# Editing a nanobody against a bacterial monooxygenase

The target is an antibiotic biosynthesis monooxygenase from Polymorphobacter, possibly one domain of it: MIIIIARAEVDPEALEIVEAAMAKMMRATWEEPGCISYSMAVEDRERGIISVVERWEDEAAIKRHFAMPHMAIFNAAVAGHGRSMDAKMYDAANERALPA

The starting binder is a nanobody (VHH), numbered sequentially along its chain: QVKLQESGGGLVQPGESLTLSCAVSVRDFWLEPLGWYRQAPGKQREMVASINTVDSTKYLDSVKGRFTVSRDNTKNTVKLQMNSLKPEDTAIYYCNAELRYPFSEKDYWGQGTQVTVSS

The two are predicted to dock like this:
């Protein structure tokens, strides 16, 4: 399993456009083979902070994700509104549930 | 930092073949769409061939059937096989890589390699 944790700063004035694009992107991404979970959410509206957490079965799933038409559509919709991005990718194993 | 270095250019006769190679210096090379562009003197740079993260390819119509792009992720290289070269293929050829993670765009270009097909 691969986990991606990312944090983006976008123009706060563009959040309405960015949020609409994020919703479409998430809905399309949830249907991809090998997508375990995919979440983009506004963490801080005043500063334009977006929190991103992704879980993928393997690298092949991520390669397909980068080639999907909805990726290109999303990137076009938010082009020019990003100020910074930090993203890290982790190999993850031995998943355990938290106690109930 | 991604660095791209083209090689394999030269002077050839019409109908001959060349193989261009692009060495890519990055760990996650397979995440980037890769392409070949060319620019002839006095003309705009144009896309010649591209290969995406799942090895799907696109070609400029005038080179389709003559040029083949391929990628070797184990050697971090992208190649352009150019067959049946014509004088109109004369240009500087550039390797390009795009990294387009959401909210982040990075374009990387090589220095270029000259291909000259004599008339």
């Amino acid at each position: 399993m691969i986990i991606i944790i990312a944090r983006a700063e976008v123009d706060p004035e563009a959040l309405e456009i960015v949020e609409a694009a994020m919703a479409k992107m998430m809905r399309a991404t949830w249907e991809e083979p090998g997508c375990i979970s995919y979440s983009m959410a506004v963490e801080d509206r005043e500063r334009g902070i977006i929190s991103v957490v992704e879980r993928w079965e393997d690298e092949a799933a991520i390669k397909r994700h980068f080639a999907m038409p909805h990726m290109a559509i999303f990137n076009a919709a938010v082009a020019g509104h990003g100020r910074s991005m930090d993203a890290k990718m982790y190999d993850a194993a031995n998943e355990r549930a938290l106690p109930a | 930092q991604v660095k791209l270095q083209e090689s394999g250019g030269g002077l050839v006769q019409p109908g001959e073949s060349l193989t261009l190679s692009c060495a890519v210096s990055v760990r996650d090379f397979w995440l980037e769409p890769l392409g070949w562009y060319r620019q002839a003197p006095g003309k705009q740079r144009e896309m010649v061939a591209s290969i995406n993260t799942v090895d799907s390819t696109k070609y400029l119509d005038s080179v389709k059937g003559r040029f083949t792009v391929s990628r070797d992720n184990t050697k971090n290289t992208v190649k352009l096989q150019m067959n049946s070269l014509k004088p109109e293929d004369t240009a500087i050829y550039y390797c390009n890589a795009e990294l387009r993670y959401p909210f982040s765009e990075k374009d990387y270009w090589g220095q270029g390699t000259q291909v000259t097909v004599s008339s």

The target's site includes a hydrophobic pocket lined by Ala8, Val10, Val18, Met22, Ile50, Phe74 and Val78, and a helical stretch carrying Lys63, Arg64, Phe66 and Ala67. The binder's CDR3 loop puts Phe103 in the pocket, with Tyr101 and Pro102 nearby, while Thr53 and Val54 of CDR2 meet the helix.

All structures and outcomes here are computed, not measured. Each candidate is compared with the parent sequence, the best design so far.

## Candidate 1

Q: What is the expected affinity change with glutamine in place of Asp28, tyrosine in place of Trp30, valine in place of Thr53 and asparagine in place of Pro102?

A: A large predicted decrease, with no reliable bound structure. Valine lacks the hydroxyl with which Thr53 can hydrogen-bond to the backbone of target Lys63, and polar asparagine replaces a proline resting on target Met71 and Phe74. Either could matter, but neither is isolated.

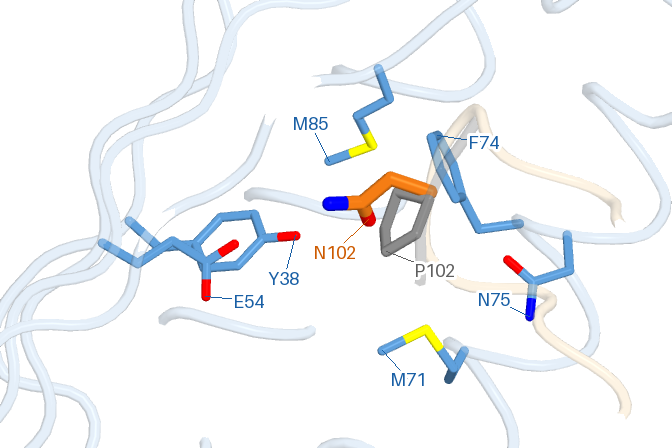
Asparagine in place of Pro102 near target Met71 and Phe74, with the old side chain gray, the new one orange and target residues blue. Each close-up shows one of several predicted models, with close polar atoms joined by dashes; the text goes by what most predictions agree on, which may be fewer bonds.

## Candidate 2

Q: What's the predicted binding outcome of lysine in place of Val54?

A: A large reduction. Valine lies against target Lys63, Arg64 and Ala67, whereas lysine finds no lasting contact, and the binder's Thr53 loses its hydrogen bond. The two positive target side chains probably repel the new charge.

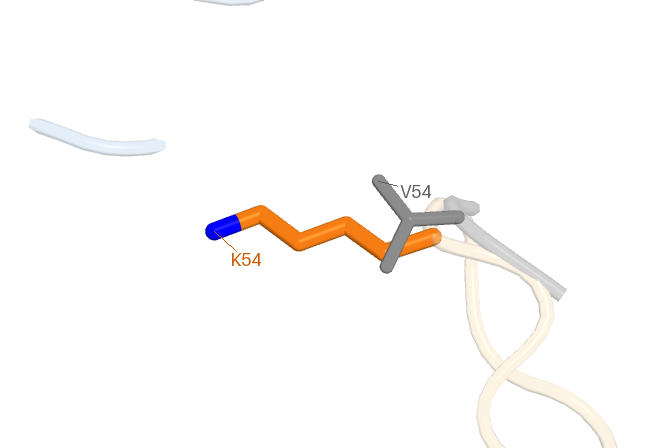
Lysine in place of Val54, with the old binder overlaid on the new pose.

## Candidate 3

Q: If the goal is tighter predicted binding, is it worth synthesizing a variant with isoleucine in place of Asp28, arginine in place of Trp30, tyrosine in place of Arg100 and tryptophan in place of Tyr101?

A: No, it is predicted to bind far worse, without a convincing pose. Of the four original residues, only Tyr101 makes substantial contact, including a hydrogen bond to target Glu54. Tryptophan may be too bulky there, though the other edits could contribute.

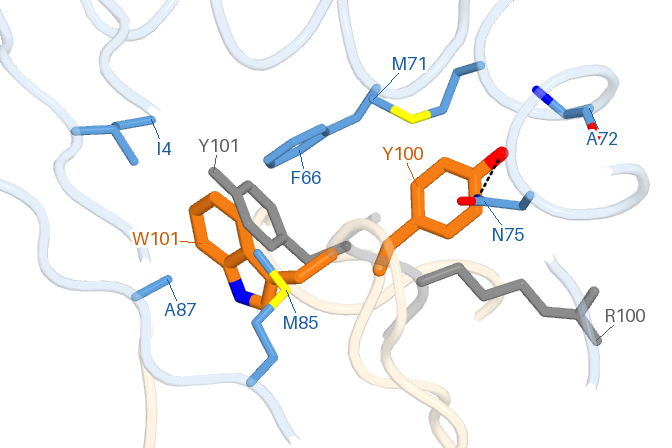
Tyrosine in place of Arg100 and tryptophan in place of Tyr101, near target Phe66, Asn75 and Met85.

## Candidate 4

Q: Is complex formation favoured or disfavoured by isoleucine in place of both Trp30 and Val54?

A: Favoured, in the prediction, so both edits carry forward. Ile54 keeps valine's contacts with target Lys63, Arg64 and Ala67, and its extra carbon may fit them more snugly. Trp30 only grazes target Met89, and Ile30 makes no consistent contact here. The credit cannot be divided.

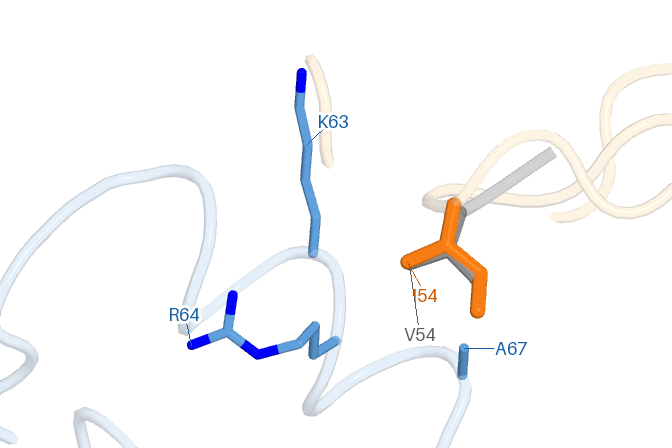
Isoleucine in place of Val54 beside target Lys63, Arg64 and Ala67.

## Candidate 5

Q: Are leucine in place of Ile54 and phenylalanine in place of Tyr101 predicted to strengthen binding?

A: No, predicted binding gets much weaker. Leu54 loses touch with target Lys63. Phe101, lacking a hydroxyl, gives up the hydrogen bond to target Glu54 and the packing on Ile4, Ala6 and Ala87, keeping only Phe66 and Met85. Both conservative edits shed contacts, so either may be responsible.

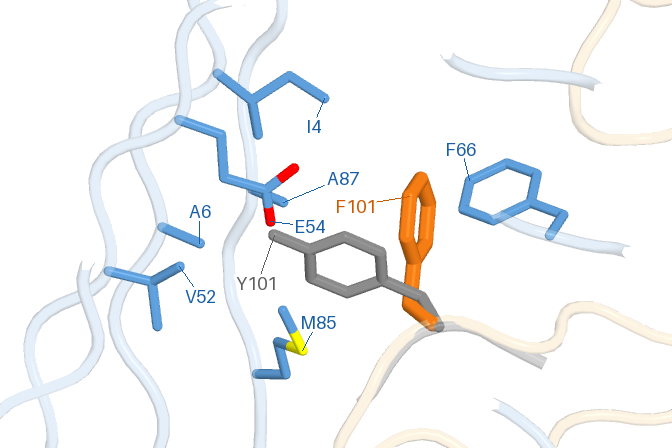
Phenylalanine in place of Tyr101 near target Glu54, Phe66 and Met85.

## Candidate 6

Q: What affinity change is expected with alanine in place of Arg100 and methionine in place of Ser104?

A: A predicted decrease. Ala100 retains the hydrogen bond to target Asn75, which uses the binder's backbone. Met104 packs against target Met85, which serine only brushes. These contacts do not explain the loss.

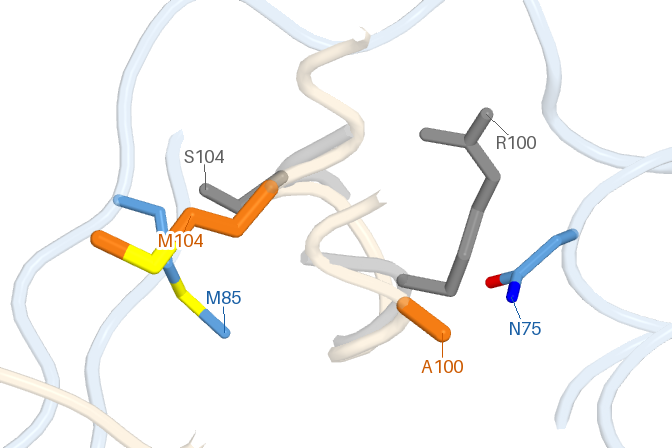
Alanine in place of Arg100 and methionine in place of Ser104, with target Asn75 and Met85.

## Candidate 7

Q: What's the modelled outcome of tyrosine in place of Phe29 and arginine in place of Leu99?

A: A reduction in predicted binding. Unlike phenylalanine, Tyr29 reaches target Glu59, Lys63 and Met89, hydrogen-bonding to Glu59. Neither residue at binder position 99 makes steady contact. The cause is unclear, but added contacts evidently do not guarantee a gain.

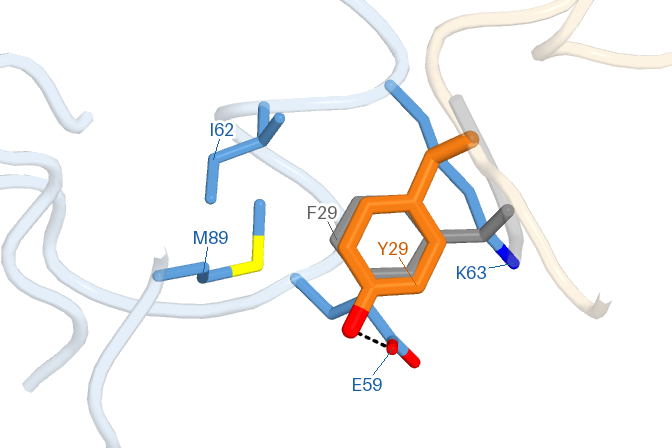
Tyrosine in place of Phe29 near target Glu59, Lys63 and Met89.

## Candidate 8

Q: Is a variant with proline in place of Phe103 worth making for tighter predicted binding?

A: No, predicted binding is far worse, and no dependable pose emerges. The phenyl ring reaches across the target's pocket from Ala8 to Val78. Proline probably leaves that space empty and may also distort the loop.

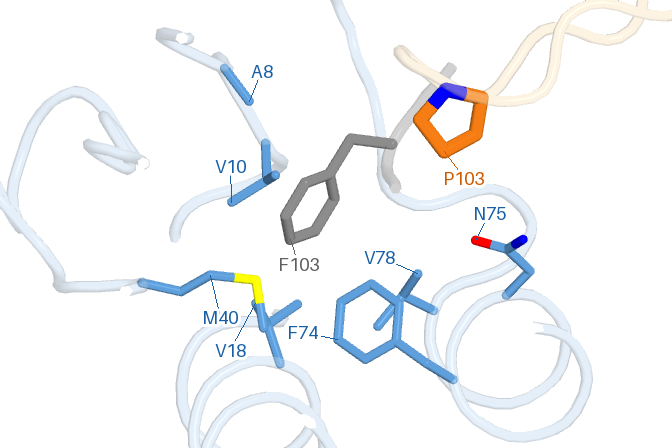
Proline in place of Phe103, overlaid on the parent's pose near target Ala8, Val10 and Phe74.

## Candidate 9

Q: Is the complex favoured or disfavoured by isoleucine in place of Phe29, threonine in place of Ile30, aspartate in place of Pro102 and leucine in place of Phe103?

A: Strongly disfavoured in the model, which cannot place the binder confidently. The two CDR1 positions have no steady contacts to lose, so suspicion falls on CDR3. Aspartate brings charge to the spot facing target Met71 and Phe74, and leucine offers less bulk for the pocket.

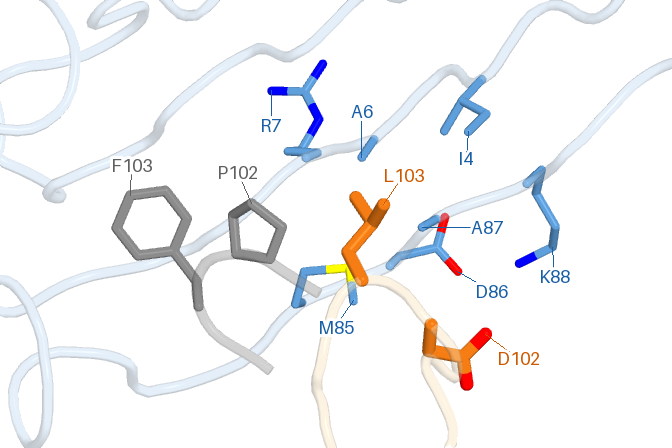
Aspartate in place of Pro102 and leucine in place of Phe103, overlaid on the parent's pose near target Ala6, Met85 and Ala87.

## Candidate 10

Q: Is tyrosine in place of Glu32 expected to strengthen binding?

A: Yes, predicted binding strengthens, and Tyr32 joins the parent sequence. Neither side chain at this CDR1 position holds onto the target. However, the binder's backbone hydrogen bonding to target Asn75 moves from Arg100 to Tyr101 and Phe103, suggesting an indirect effect on how CDR3 sits.

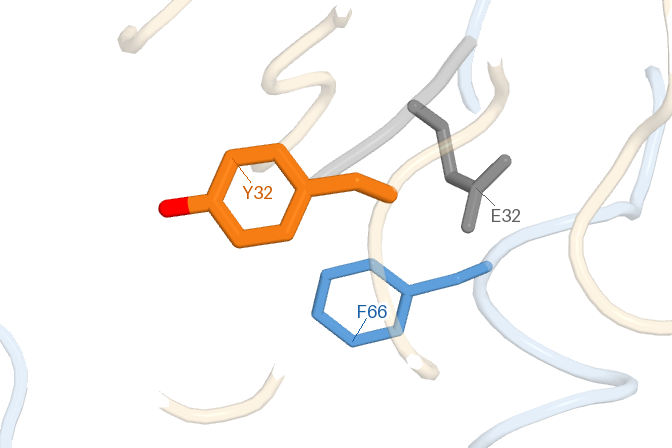
Tyrosine in place of Glu32, with target Phe66.

## Candidate 11

Q: What is the expected affinity change with valine in place of Ile30, aspartate in place of Thr53, asparagine in place of Tyr101 and tyrosine in place of Phe103?

A: A large predicted decrease, with no trustworthy pose. All four positions touch the target in the parent sequence, where Ile30 now rests on target Glu59 and Lys63. The last three edits add polarity at packed surfaces, a plausible shared cost.

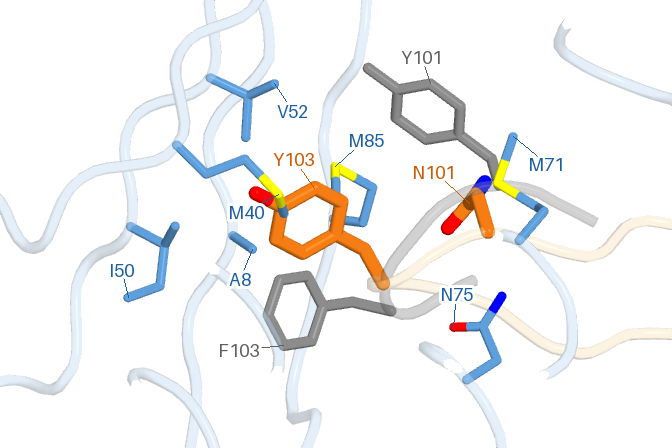
Asparagine in place of Tyr101 and tyrosine in place of Phe103, overlaid on the parent's pose near target Ala8, Ile50 and Met85.

## Candidate 12

Q: What's the predicted binding outcome of valine in place of Phe103?

A: A large reduction. Valine still touches target Ala8, Phe74 and Met85 but misses Val10, Val18, Ile50 and Val78, and backbone bonding to target Asn75 reverts to the binder's Arg100. Hydrophobicity without enough reach seems insufficient.

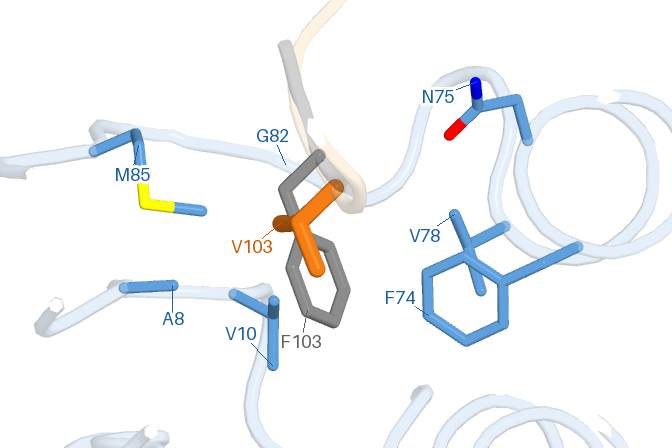
Valine in place of Phe103 among target Ala8, Val10, Phe74 and Val78.

## Candidate 13

Q: Is a variant with only alanine in place of Arg100 worth synthesizing if the aim is tighter predicted binding?

A: Probably not; predicted binding looks unchanged, and the edit is not kept. Both residues only skim target Phe66, Met71 and Asn75, so the arginine side chain appears dispensable. This points toward Met104 as the problem in candidate 6, although the parent sequence differs.

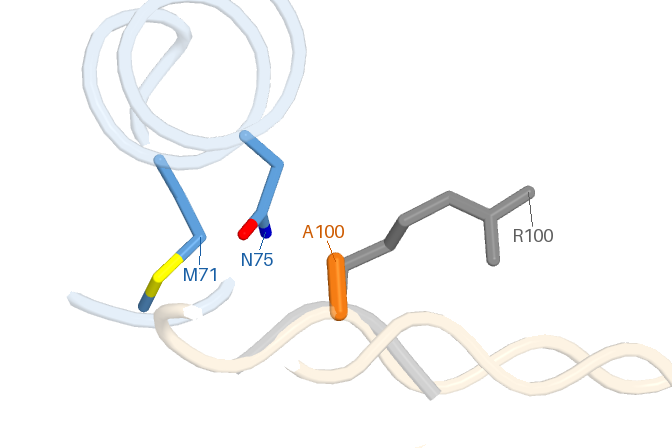
Alanine in place of Arg100 near target Met71 and Asn75.

## Candidate 14

Q: Is complex formation favoured or disfavoured by tyrosine in place of Phe103 alone?

A: Strongly disfavoured, by prediction, with no settled pose. The only addition is a hydroxyl, which the target's nonpolar pocket may have neither room nor a hydrogen-bond partner for.

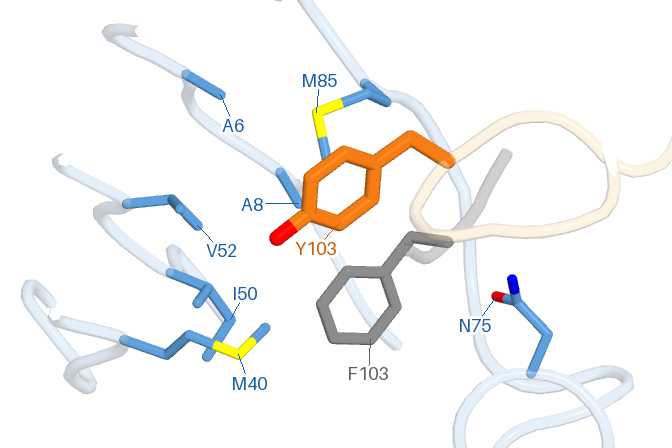
Tyrosine in place of Phe103, overlaid on the parent's pose near target Ala8, Met40 and Ile50.

## Candidate 15

Q: Do threonine in place of Pro33, alanine in place of Arg100, leucine in place of Tyr101 and asparagine in place of Asp107 strengthen predicted binding?

A: Yes, the model predicts stronger binding, and all four carry forward. Leu101 gives up the hydrogen bond to target Glu54 and only grazes Phe66 and Asn75. Ala100 takes over backbone bonding to target Asn75, while Phe103 trades target Met85 for Met22. Binder positions 33 and 107 make no steady contact before or after. The loop may seat differently, but the contacts do not clearly explain the gain.

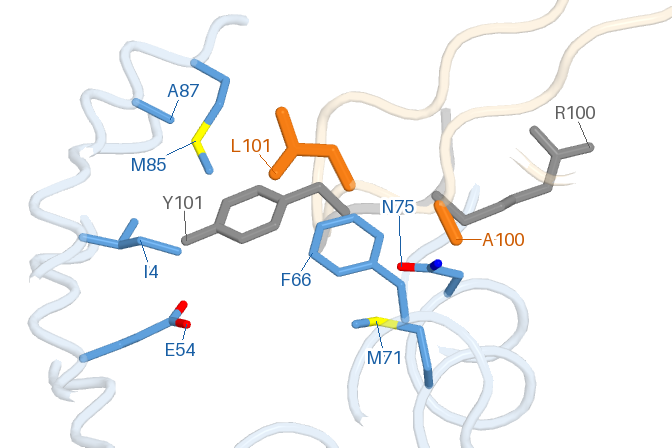
Alanine in place of Arg100 and leucine in place of Tyr101, near target Glu54, Phe66 and Asn75.

## Candidate 16

Q: What affinity change is expected with glutamate in place of Thr53?

A: A large predicted decrease, with no credible pose. Threonine packs against target Lys63 and hydrogen-bonds to its backbone. Although glutamate might seem a partner for lysine, it is longer and, when charged, cannot donate that bond.

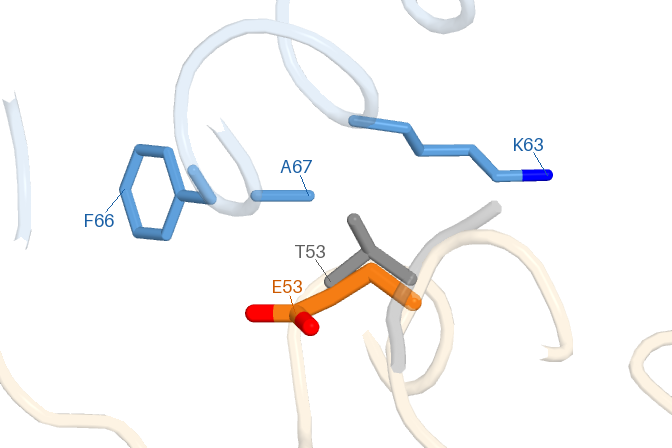
Glutamate in place of Thr53 near target Lys63, Phe66 and Ala67.

## What the target wants

Candidate 15 is the best overall, with a confidently modelled interface and far better predicted binding than the start: QVKLQESGGGLVQPGESLTLSCAVSVRDFILYTLGWYRQAPGKQREMVASINTIDSTKYLDSVKGRFTVSRDNTKNTVKLQMNSLKPEDTAIYYCNAELALPFSEKNYWGQGTQVTVSS

It carries Ile30, Tyr32, Thr33, Ile54, Ala100, Leu101 and Asn107.

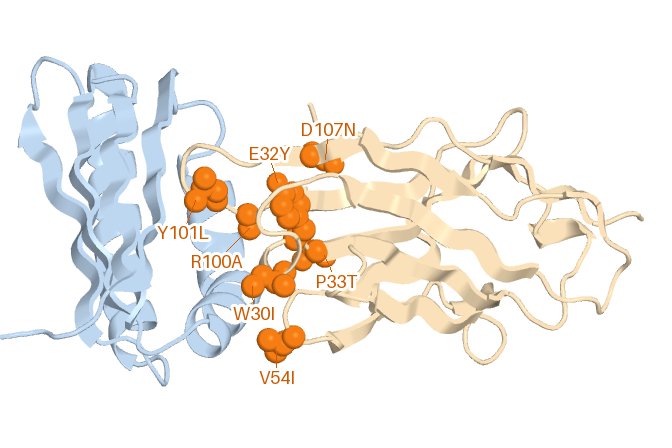
The final complex, with the target pale blue, the binder pale orange and changed side chains as orange spheres.

The predictions favour phenylalanine at binder position 103, large and wholly nonpolar, to fill the target's pocket. Proline, valine and tyrosine each fare far worse there. Beside it, they favour retaining Pro102 against target Met71 and Phe74, though it is never edited alone, and a backbone hydrogen bond to target Asn75. Binder position 100 needs no long side chain, Tyr101 can give way to leucine in the final combination, and position 104 seems best left small.

Along the target's helix, the predictions favour Thr53 as a short hydrogen-bond donor to the Lys63 backbone, and valine or isoleucine at binder position 54. Glutamate at 53 and lysine at 54 are edits to avoid. In CDR1, they favour keeping Ile30, which ends up against target Glu59 and Lys63, and Tyr32, whose benefit appears indirect.